The target is a thermonuclease family protein from a Hyphomicrobiales bacterium.

Target sequence: MILLAVRQTGLLAPQTGNFIAVDGDSLRQAGRDYRLHGIDAPELHQSCARMEETYPCGREAKRALGHLVRGKTLECVTLDGDRYGRGVVQCRAEGLDINAEIVRLGWAIAYTKHSEEYLDEEAQARRDQSGLWQGTFEPPQKWRERNRNSLLRGDQDE

Starting binder, an 85-residue minibinder: MTVEELVKLREEVRNEFWEIALPLAKEITALYKELAKYGNDPDDPDARALMEAIAETRQELEAVLNAKKEVLRALRRAIEEAEAQ

Folding the sequences together gives this model.
Amino acid sequence: MILLAVRQTGLLAPQTGNFIAVDGDSLRQAGRDYRLHGIDAPELHQSCARMEETYPCGREAKRALGHLVRGKTLECVTLDGDRYGRGVVQCRAEGLDINAEIVRLGWAIAYTKHSEEYLDEEAQARRDQSGLWQGTFEPPQKWRERNRNSLLRGDQDE
Amino acid sequence: MTVEELVKLREEVRNEFWEIALPLAKEITALYKELAKYGNDPDDPDARALMEAIAETRQELEAVLNAKKEVLRALRRAIEEAEAQ
């Protein structure tokens, strides 16, 4: 009862400690999911193109976030809560700003509907042709809209 | 200022705001943990005081984050101007 009430607050900061990457813009700790503020990564099952071939950019983005957090202690600030009870967070992995870094590496884009904070990192990734910018990709929001029914069925049906 | 100097300043600003925001976020978590000991009884004066402290600390954190947003927006514009020249 008491732990459940504490877990339902959208602004509760996660514990300092270890996290795992769930996809390119989400983390999990102790059964709770957290979304990285201000960024948008390819969906886990999204594919992109580079050098005339498709590749699994959603899984590559997850791998990149995983490398930033694996074996590291994270500290996070919860900025907001979403409608599903997930904290929307900015995190540092032993001092490294992982929200900014995943965008700088090119595995997420700045999500300008919510924040302009990471536009400079995105511009750097574009100039360096890093990550997603090595080729072409459908913006994750547009991909989600095109695939909405499939995503909803998959989430609900397992 | 050069583009390089502005980018360094942006990182310094992010670090300064982080140092202010993180303790506030940890305080909010600690207050919720203390509140949980009262079984969410809204009539307990100690529980009510904790809820008021949570609300005040959340407001402080929101103000800090809003200030960061405005400073970083100004820095982004300055970087854009410096890159244009």
């Amino acid at each position: 009862m008491i732990l459940l009430a504490v877990r339902q607050t959208g602004l509760l900061a996660p514990q300092t400690g270890n996290f795992i990457a769930v996809d390119g813009d989400s983390l999990r700790q102790a059964g709770r999911d957290y979304r990285l503020h201000g960024i948008d990564a390819p969906e886990l099952h999204q594919s992109c193109a580079r050098m005339e071939e498709t590749y699994p950019c959603g899984r590559e983005a997850k791998r990149a976030l995983g490398h930033l957090v694996r074996g590291k202690t994270l500290e996070c600030v919860t900025l907001d809560g979403d409608r599903y009870g997930r904290g929307v967070v900015q995190c540092r992995a032993e001092g490294l700003d992982i929200n900014a870094e995943i965008v700088r590496l090119g595995w997420a884009i700045a999500y300008t509907k919510h924040s302009e904070e990471y536009l400079d990192e995105e511009a750097q990734a574009r100039r360096d042709q890093s990550g997603l910018w090595q080729g072409t990709f459908e913006p994750p929001q547009k991909w989600r809209e095109r695939n909405r029914n499939s995503l909803l069925r998959g989430d609900q049906d397992e | 200022m050069t583009v390089e100097e502005l980018v360094k300043l942006r990182e310094e600003v992010r670090n300064e705001f982080w140092e202010i925001a993180l303790p506030l976020a940890k305080e909010i978590t600690a207050l919720y943990k203390e509140l949980a000991k009262y079984g969410n009884d809204p009539d307990d004066p100690d529980a009510r005081a904790l809820m008021e402290a949570i609300a005040e600390t959340r407001q402080e954190l929101e103000a800090v984050l809003n200030a960061k947003k405005e400073v970083l927006r100004a820095l982004r514009r300055a970087i854009e101007e410096a890159e244009a020249q």

Every structure, contact and change in affinity described here is computed, and none has been measured in the laboratory.

### Step 1: L22K

The substitution L22K, on the binder's first helix, is predicted to be tolerated, with affinity essentially unchanged. In the starting design, L22 packs on target residues E75 and V77, which lie in a strand. K22 keeps both contacts and adds a salt bridge with E75. The binder's own K26 loses its salt bridge with that same glutamate, and A25 no longer packs on V77. A plausible reading is that the new charge pairing largely replaces an old one, leaving little net gain. The starting design remains the baseline.

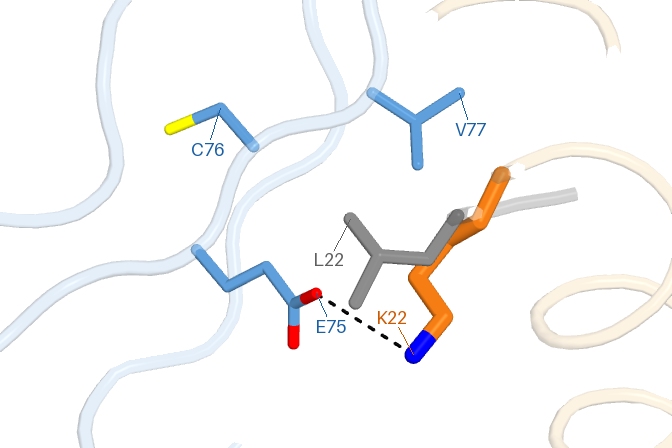
Close-up of L22K, with the old side chain in gray, the new one in orange and target residues E75, C76 and V77 in blue. Each close-up shows one of several predicted models, with close polar atoms joined by dashes; a bond that most other predictions lack is treated as absent in the text.

### Step 2: N15D/Y32Q

Made together on the first helix, N15D and Y32Q are predicted to be advantageous, and the double variant becomes the new baseline. At position 15, an H-bond to target R92 gives way to a salt bridge with the same residue. At position 32, the tyrosine packs on target L12, whereas Q32 makes only slight contact with the loop from G10 to A13. Two neighbors also lose contacts: L22 with V77, and T29 with the backbone of A13. The pairing of opposite charges at D15 and R92 probably helps, but the two substitutions are not tested apart, so the gain cannot be assigned to either.

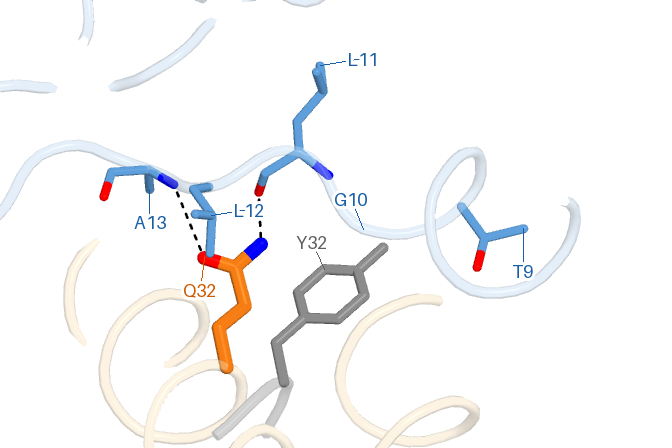
Close-up of Y32Q beside target residues T9, G10, L11, L12 and A13.

### Step 3: K68F

K68F, on the binder's second helix, is predicted to be strongly damaging. In the baseline, K68 forms an H-bond to target Q90 and a salt bridge with target E117, so it links a strand to a nearby loop. With F68, the prediction no longer settles on a definite placement of the binder, and there are no reliable new contacts to describe. The likely reason is that phenylalanine has neither the charge to pair with E117 nor a polar group to offer Q90. The baseline keeps K68.

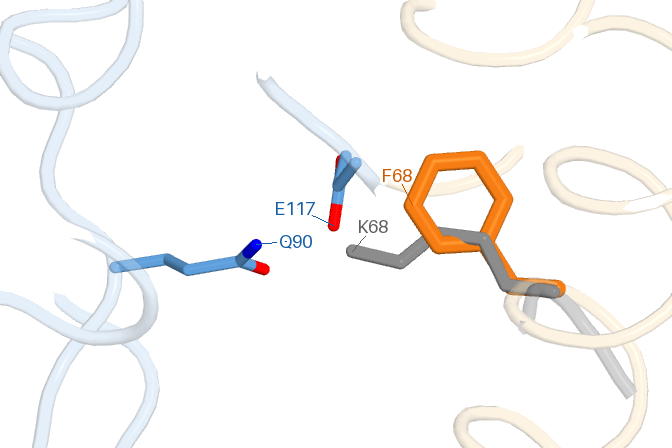
Close-up of K68F laid onto the earlier design's pose, with target residues Q90 and E117.

### Step 4: R10V/W18R

The pair R10V and W18R, both on the first helix, causes a large decrease in predicted affinity. Before the change, R10 packs on target D120 and forms salt bridges with D120 and E121. W18 lies across two target strands, packing on E75, C76, V77, Q90, C91 and R92. Afterwards the binder has no dependable position on the target. Replacing a broad aromatic side chain with a charged one may well cost much of this packing, but R10 changes at the same time, so the loss belongs to the pair. Neither substitution is carried forward.

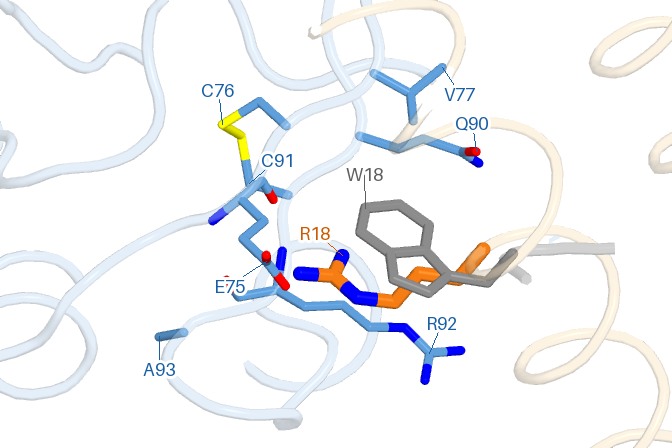
Close-up of W18R laid onto the earlier design's pose, with target residues E75, C76, V77, Q90, C91, R92 and A93.

### Step 5: W18R/R76H

W18R returns here with a different partner, R76H on the second helix, and the combination is again predicted to be strongly damaging. W18 has the same wide set of strand contacts as before. R76 packs on target E116 and L119 and forms a salt bridge with E116. No well-defined interface is predicted for the double variant. The loss of tryptophan's large aromatic surface is a reasonable suspect, since it is shared with the previous step, though R76H may contribute. The baseline is still the N15D/Y32Q design.

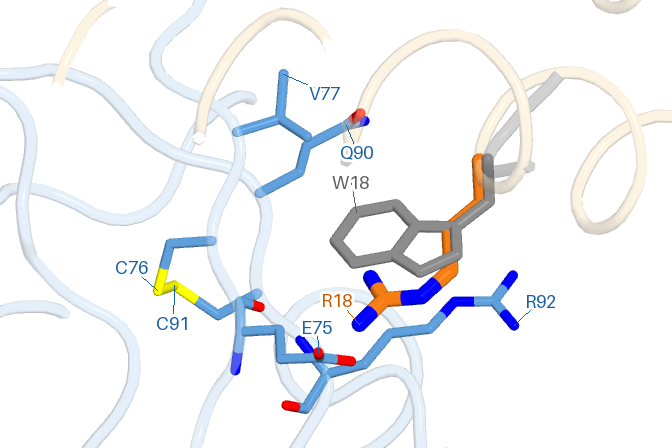
Close-up of W18R laid onto the earlier design's pose, with target residues E75, C76, V77, Q90, C91 and R92.

### Step 6: L65K

At position 65, on the second helix, L65K is predicted to be tolerated, with no clear change in affinity. L65 packs on target V77 and L79. K65 gives up V77 but still packs on L79, and its side chain gains an H-bond to the backbone of that residue. Elsewhere, R76 stops packing on E116. Lysine's long hydrocarbon portion can still lie against a hydrophobic residue, which probably helps to explain why a charge is accepted here. The substitution brings no advantage, so L65 stays.

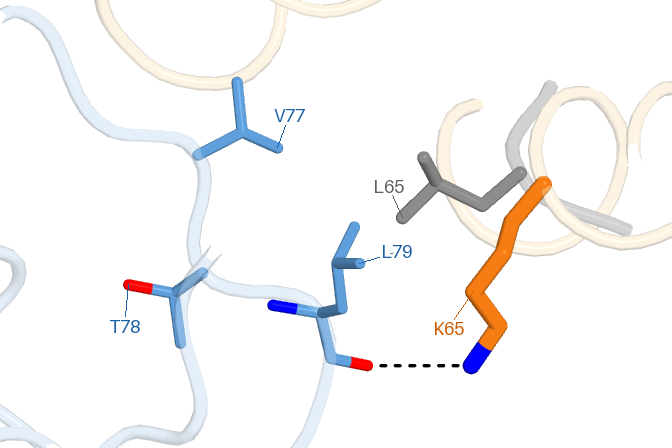
Close-up of L65K, with target residues V77, T78 and L79.

### Step 7: L65I

The substitution L65I looks milder on paper, yet it is predicted to be damaging. I65 keeps the packing on target L79 and loses that on V77. Contacts also disappear farther away: R10 with E121, D15 with R92, and W18 with E75. Losing V77 cannot be the whole explanation, because K65 loses it too and is tolerated. Isoleucine differs from leucine in shape rather than polarity, so a poorer fit is possible, but the contacts do not settle the matter. L65 is retained.

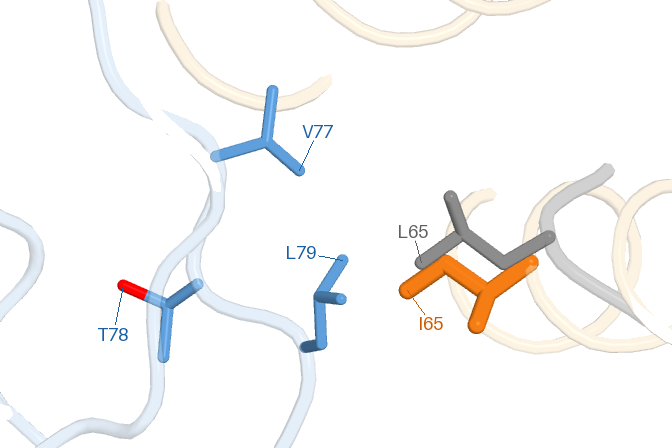
Close-up of L65I, with target residues V77, T78 and L79.

### Step 8: R10A

With R10A, on the first helix, predicted affinity increases, and A10 enters the baseline. This happens even though R10's packing on target D120 and its salt bridges with D120 and E121 vanish, while A10 has no lasting contact of its own. Around it, V7 now packs on D120, R14 on E117 and K26 on E75. On the other side of the ledger, R14 loses its salt bridge with E117, and R76 and R73 lose contacts with E116. Perhaps the smaller side chain leaves room for its neighbors, but the contact changes are mixed and do not fully account for the gain.

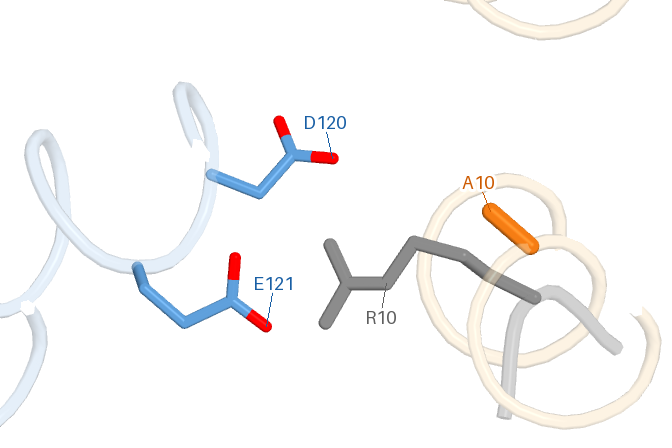
Close-up of R10A, with target residues D120 and E121.

### Step 9: N40Y

N40Y lies in the loop between the binder's helices and is predicted to be neutral. N40 has no steady contact with the target, whereas Y40 packs on target V6. A larger aromatic side chain can reach farther, yet this one added contact is apparently too little to shift the prediction. The baseline keeps N40.

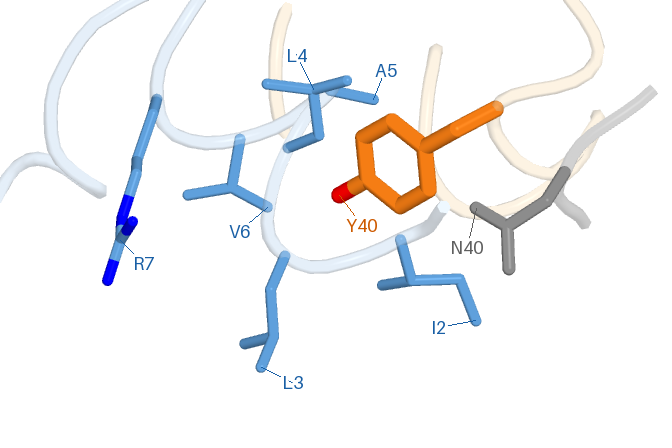
Close-up of N40Y, with target residues I2, L3, L4, A5, V6 and R7.

### Step 10: W18R/Q32R

W18R is now combined with Q32R, also on the first helix, and predicted affinity decreases sharply. In the current baseline, W18 still packs across both target strands, and Q32 has a firmer role than when it first appeared: it packs on target L12 and its side chain forms an H-bond to the backbone of A13. The double variant has no settled binding arrangement. Exchanging tryptophan for arginine removes aromatic surface and places a positive charge where R92 is already close, which may be unfavorable. Q32R could add to the damage, and the step does not separate the two. Both original residues stay.

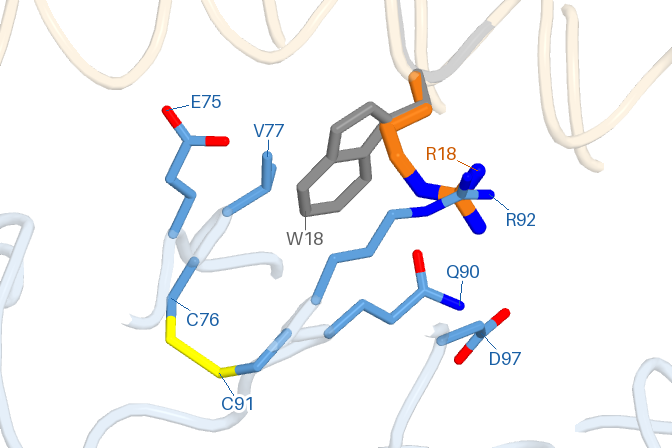
Close-up of W18R laid onto the earlier design's pose, with target residues E75, C76, V77, Q90, C91, R92 and D97.

### Step 11: A10F/T29S

A10F and T29S, both on the first helix, are together predicted to be advantageous, and both pass into the baseline. A10 makes no steady contact, while F10 packs on target E117. At position 29, threonine's packing on target Q15 is replaced by an H-bond between S29 and the same residue. R76 gains an H-bond to the backbone of E116, while L65 stops packing on V77. The larger side chain at position 10 plausibly adds useful contact, but the benefit may come from either substitution or from both.

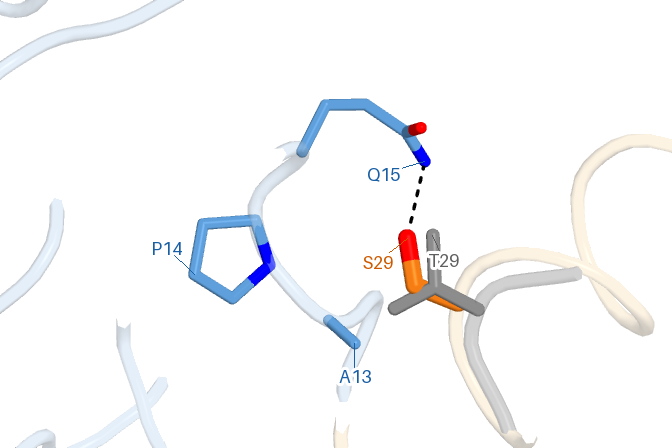
Close-up of T29S, with target residues A13, P14 and Q15.

### Step 12: S29V/Q32Y

Changing two neighboring contact positions at once, S29V/Q32Y is predicted to be strongly damaging. Until now, S29 forms an H-bond to target Q15, and Q32 packs on L12 while bonding to the backbone of A13. The variant yields no trustworthy placement against this loop. Valine's side chain cannot form an H-bond, so the link to Q15 is probably lost. Tyrosine at position 32 is also present in the starting design, which suggests that it is not ruinous in every context. How the damage divides between the two remains unknown, and S29 and Q32 are kept.

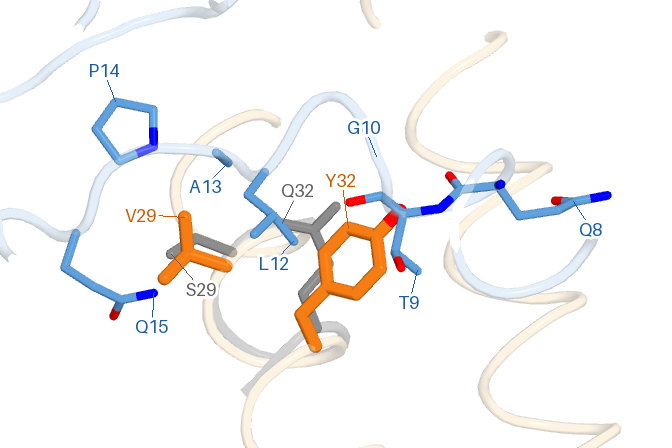
Close-up of S29V and Q32Y laid onto the earlier design's pose, with target residues Q8, T9, G10, L12, A13, P14 and Q15.

### Step 13: L35D

Near the end of the first helix, L35D is predicted to be tolerated, leaving affinity about level. L35 has only a marginal contact with target T9. D35 forms a salt bridge with target R7, while I54 on the second helix loses its packing on T9. The new attraction between opposite charges may be offset by that loss. L35 remains in the baseline.

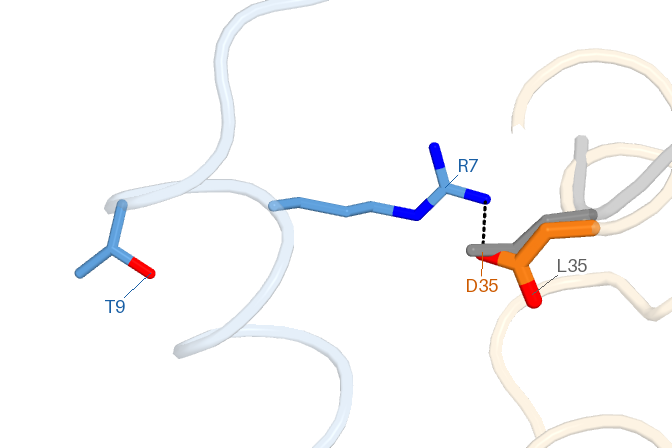
Close-up of L35D, with target residues R7 and T9.

### Step 14: I54F/K68Y

I54F and K68Y, both on the second helix, together produce a large drop in predicted affinity. I54 packs on target T9, and K68 holds its H-bond to Q90 and its salt bridge with E117. Neither set of contacts can be traced in the variant, whose position on the target is unresolved. Tyrosine lacks lysine's positive charge, so loss of the pairing with E117 is a likely factor, although this step alone cannot exclude I54F. The baseline does not change.

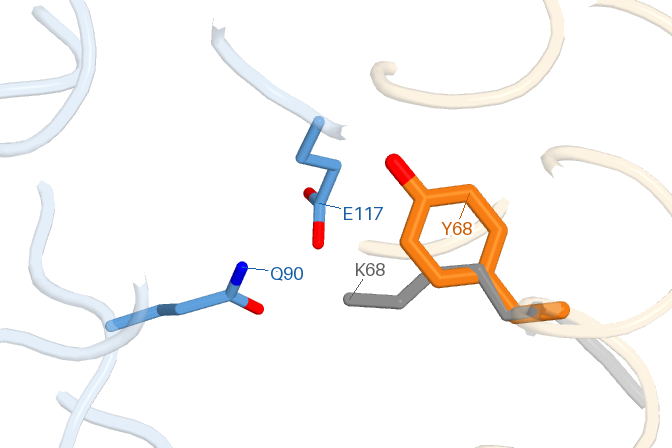
Close-up of K68Y laid onto the earlier design's pose, with target residues Q90 and E117.

### Step 15: K68Y

Tested alone, K68Y is also predicted to be strongly damaging. This shows that the change at position 68 is sufficient for a severe loss, while the effect of I54F by itself remains open. The contacts at stake are again those with target Q90 and E117. Tyrosine has a polar group, unlike the phenylalanine tried earlier, yet it fares no better in kind. Both lack a positive charge, the simplest shared explanation. K68 is kept.

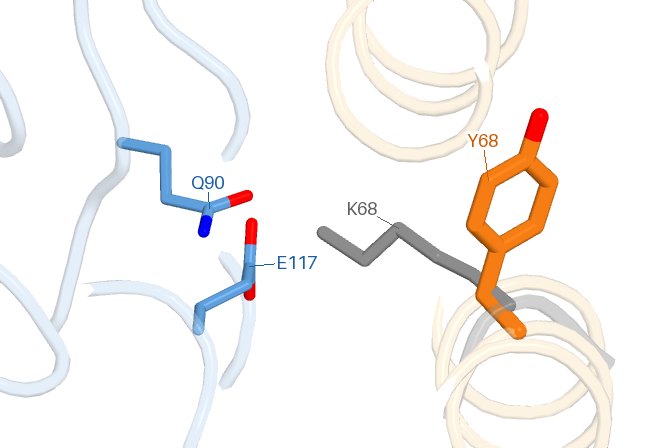
Close-up of K68Y alone, laid onto the earlier design's pose, with target residues Q90 and E117.

### Step 16: Q32K/E60L

Q32K on the first helix, joined with E60L on the second, is predicted to be damaging. Q32 packs on target L12 and forms an H-bond to the backbone of A13. K32 loses both and gains an H-bond to the backbone of L11. Position 60 has no steady target contact before or after. The exchange at position 32 may therefore be a poor one, but E60L could act in ways the contacts do not reveal. Neither substitution is adopted.

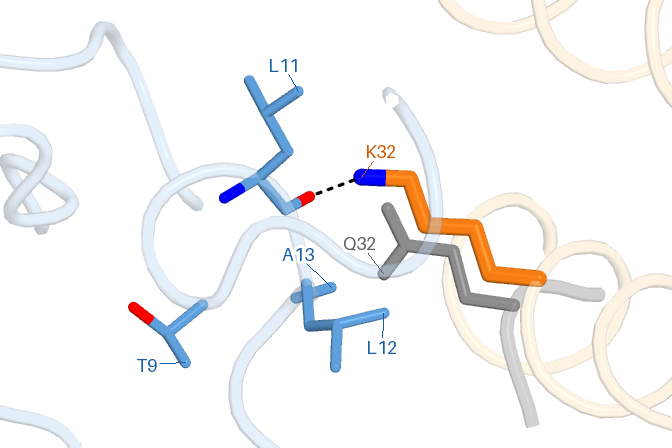
Close-up of Q32K, with target residues T9, L11, L12 and A13.

### Step 17: L22Y/P42V

L22Y on the first helix and P42V in the loop are together predicted to be neutral. L22 packs on target E75. Y22 packs on E75 and V77 and adds an H-bond to T16, while V42 packs on A5 and Q32 on V6. Against these gains, K26 loses both its packing on E75 and its salt bridge with it. Losing that charge pairing may cancel the benefit of the added contacts. The baseline keeps L22 and P42.

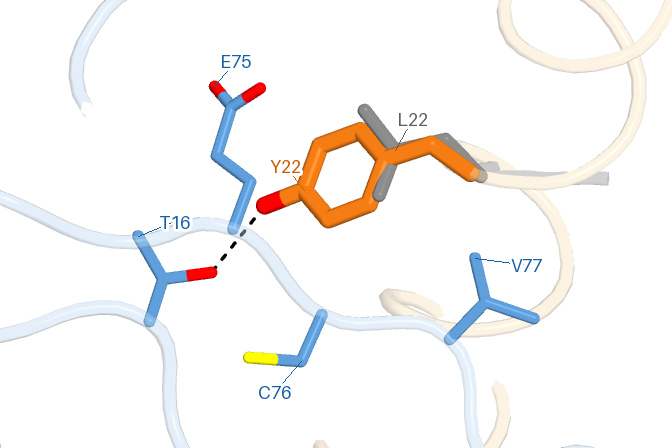
Close-up of L22Y, with target residues T16, E75, C76 and V77.

### The final design

The best design is the baseline set at step 11. It differs from the starting binder by R10F, N15D, T29S and Y32Q, and its predicted affinity is far higher.

Final binder sequence: MTVEELVKLFEEVRDEFWEIALPLAKEISALQKELAKYGNDPDDPDARALMEAIAETRQELEAVLNAKKEVLRALRRAIEEAEAQ

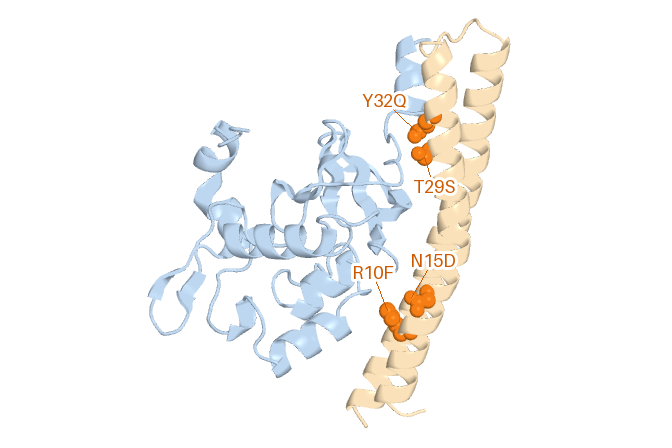
The whole final complex, with the target in pale blue, the binder in pale orange and the side chains that differ from the start shown as orange spheres.

### What this target wants from a binder

The predictions favor a broad aromatic residue at position 18, against the target strands containing E75 to V77 and Q90 to R92. W18R fails in all three combinations tried, though it is never tested alone. They favor lysine at position 68 more firmly: phenylalanine and tyrosine each fail there as single substitutions, so a positive charge facing E117, with Q90 in reach, appears important.

At position 15, a negative charge suits target R92, although its benefit is seen only together with Y32Q. Near the target loop from L11 to Q15, the best design uses small or medium polar side chains, S29 and Q32. Valine at 29 and tyrosine, lysine or arginine at 32 appear in losing combinations, so these are cautions rather than proven faults.

Position 10 does not need its original arginine. Alanine is better, and phenylalanine accompanies a further gain, shared with T29S. Position 65 favors leucine, accepts lysine and disfavors isoleucine, so hydrophobicity alone is a poor guide there. Position 22 accepts lysine, and also tyrosine when paired with P42V.

Changes at positions 35 and 40 bring new contacts without a predicted gain. An added contact is therefore weak evidence of improvement, especially when another is lost. The safest course is to preserve W18 and K68, match charge at R92 and E117, and avoid giving up polar contacts with the L11 to Q15 loop unless the replacement is tested on its own.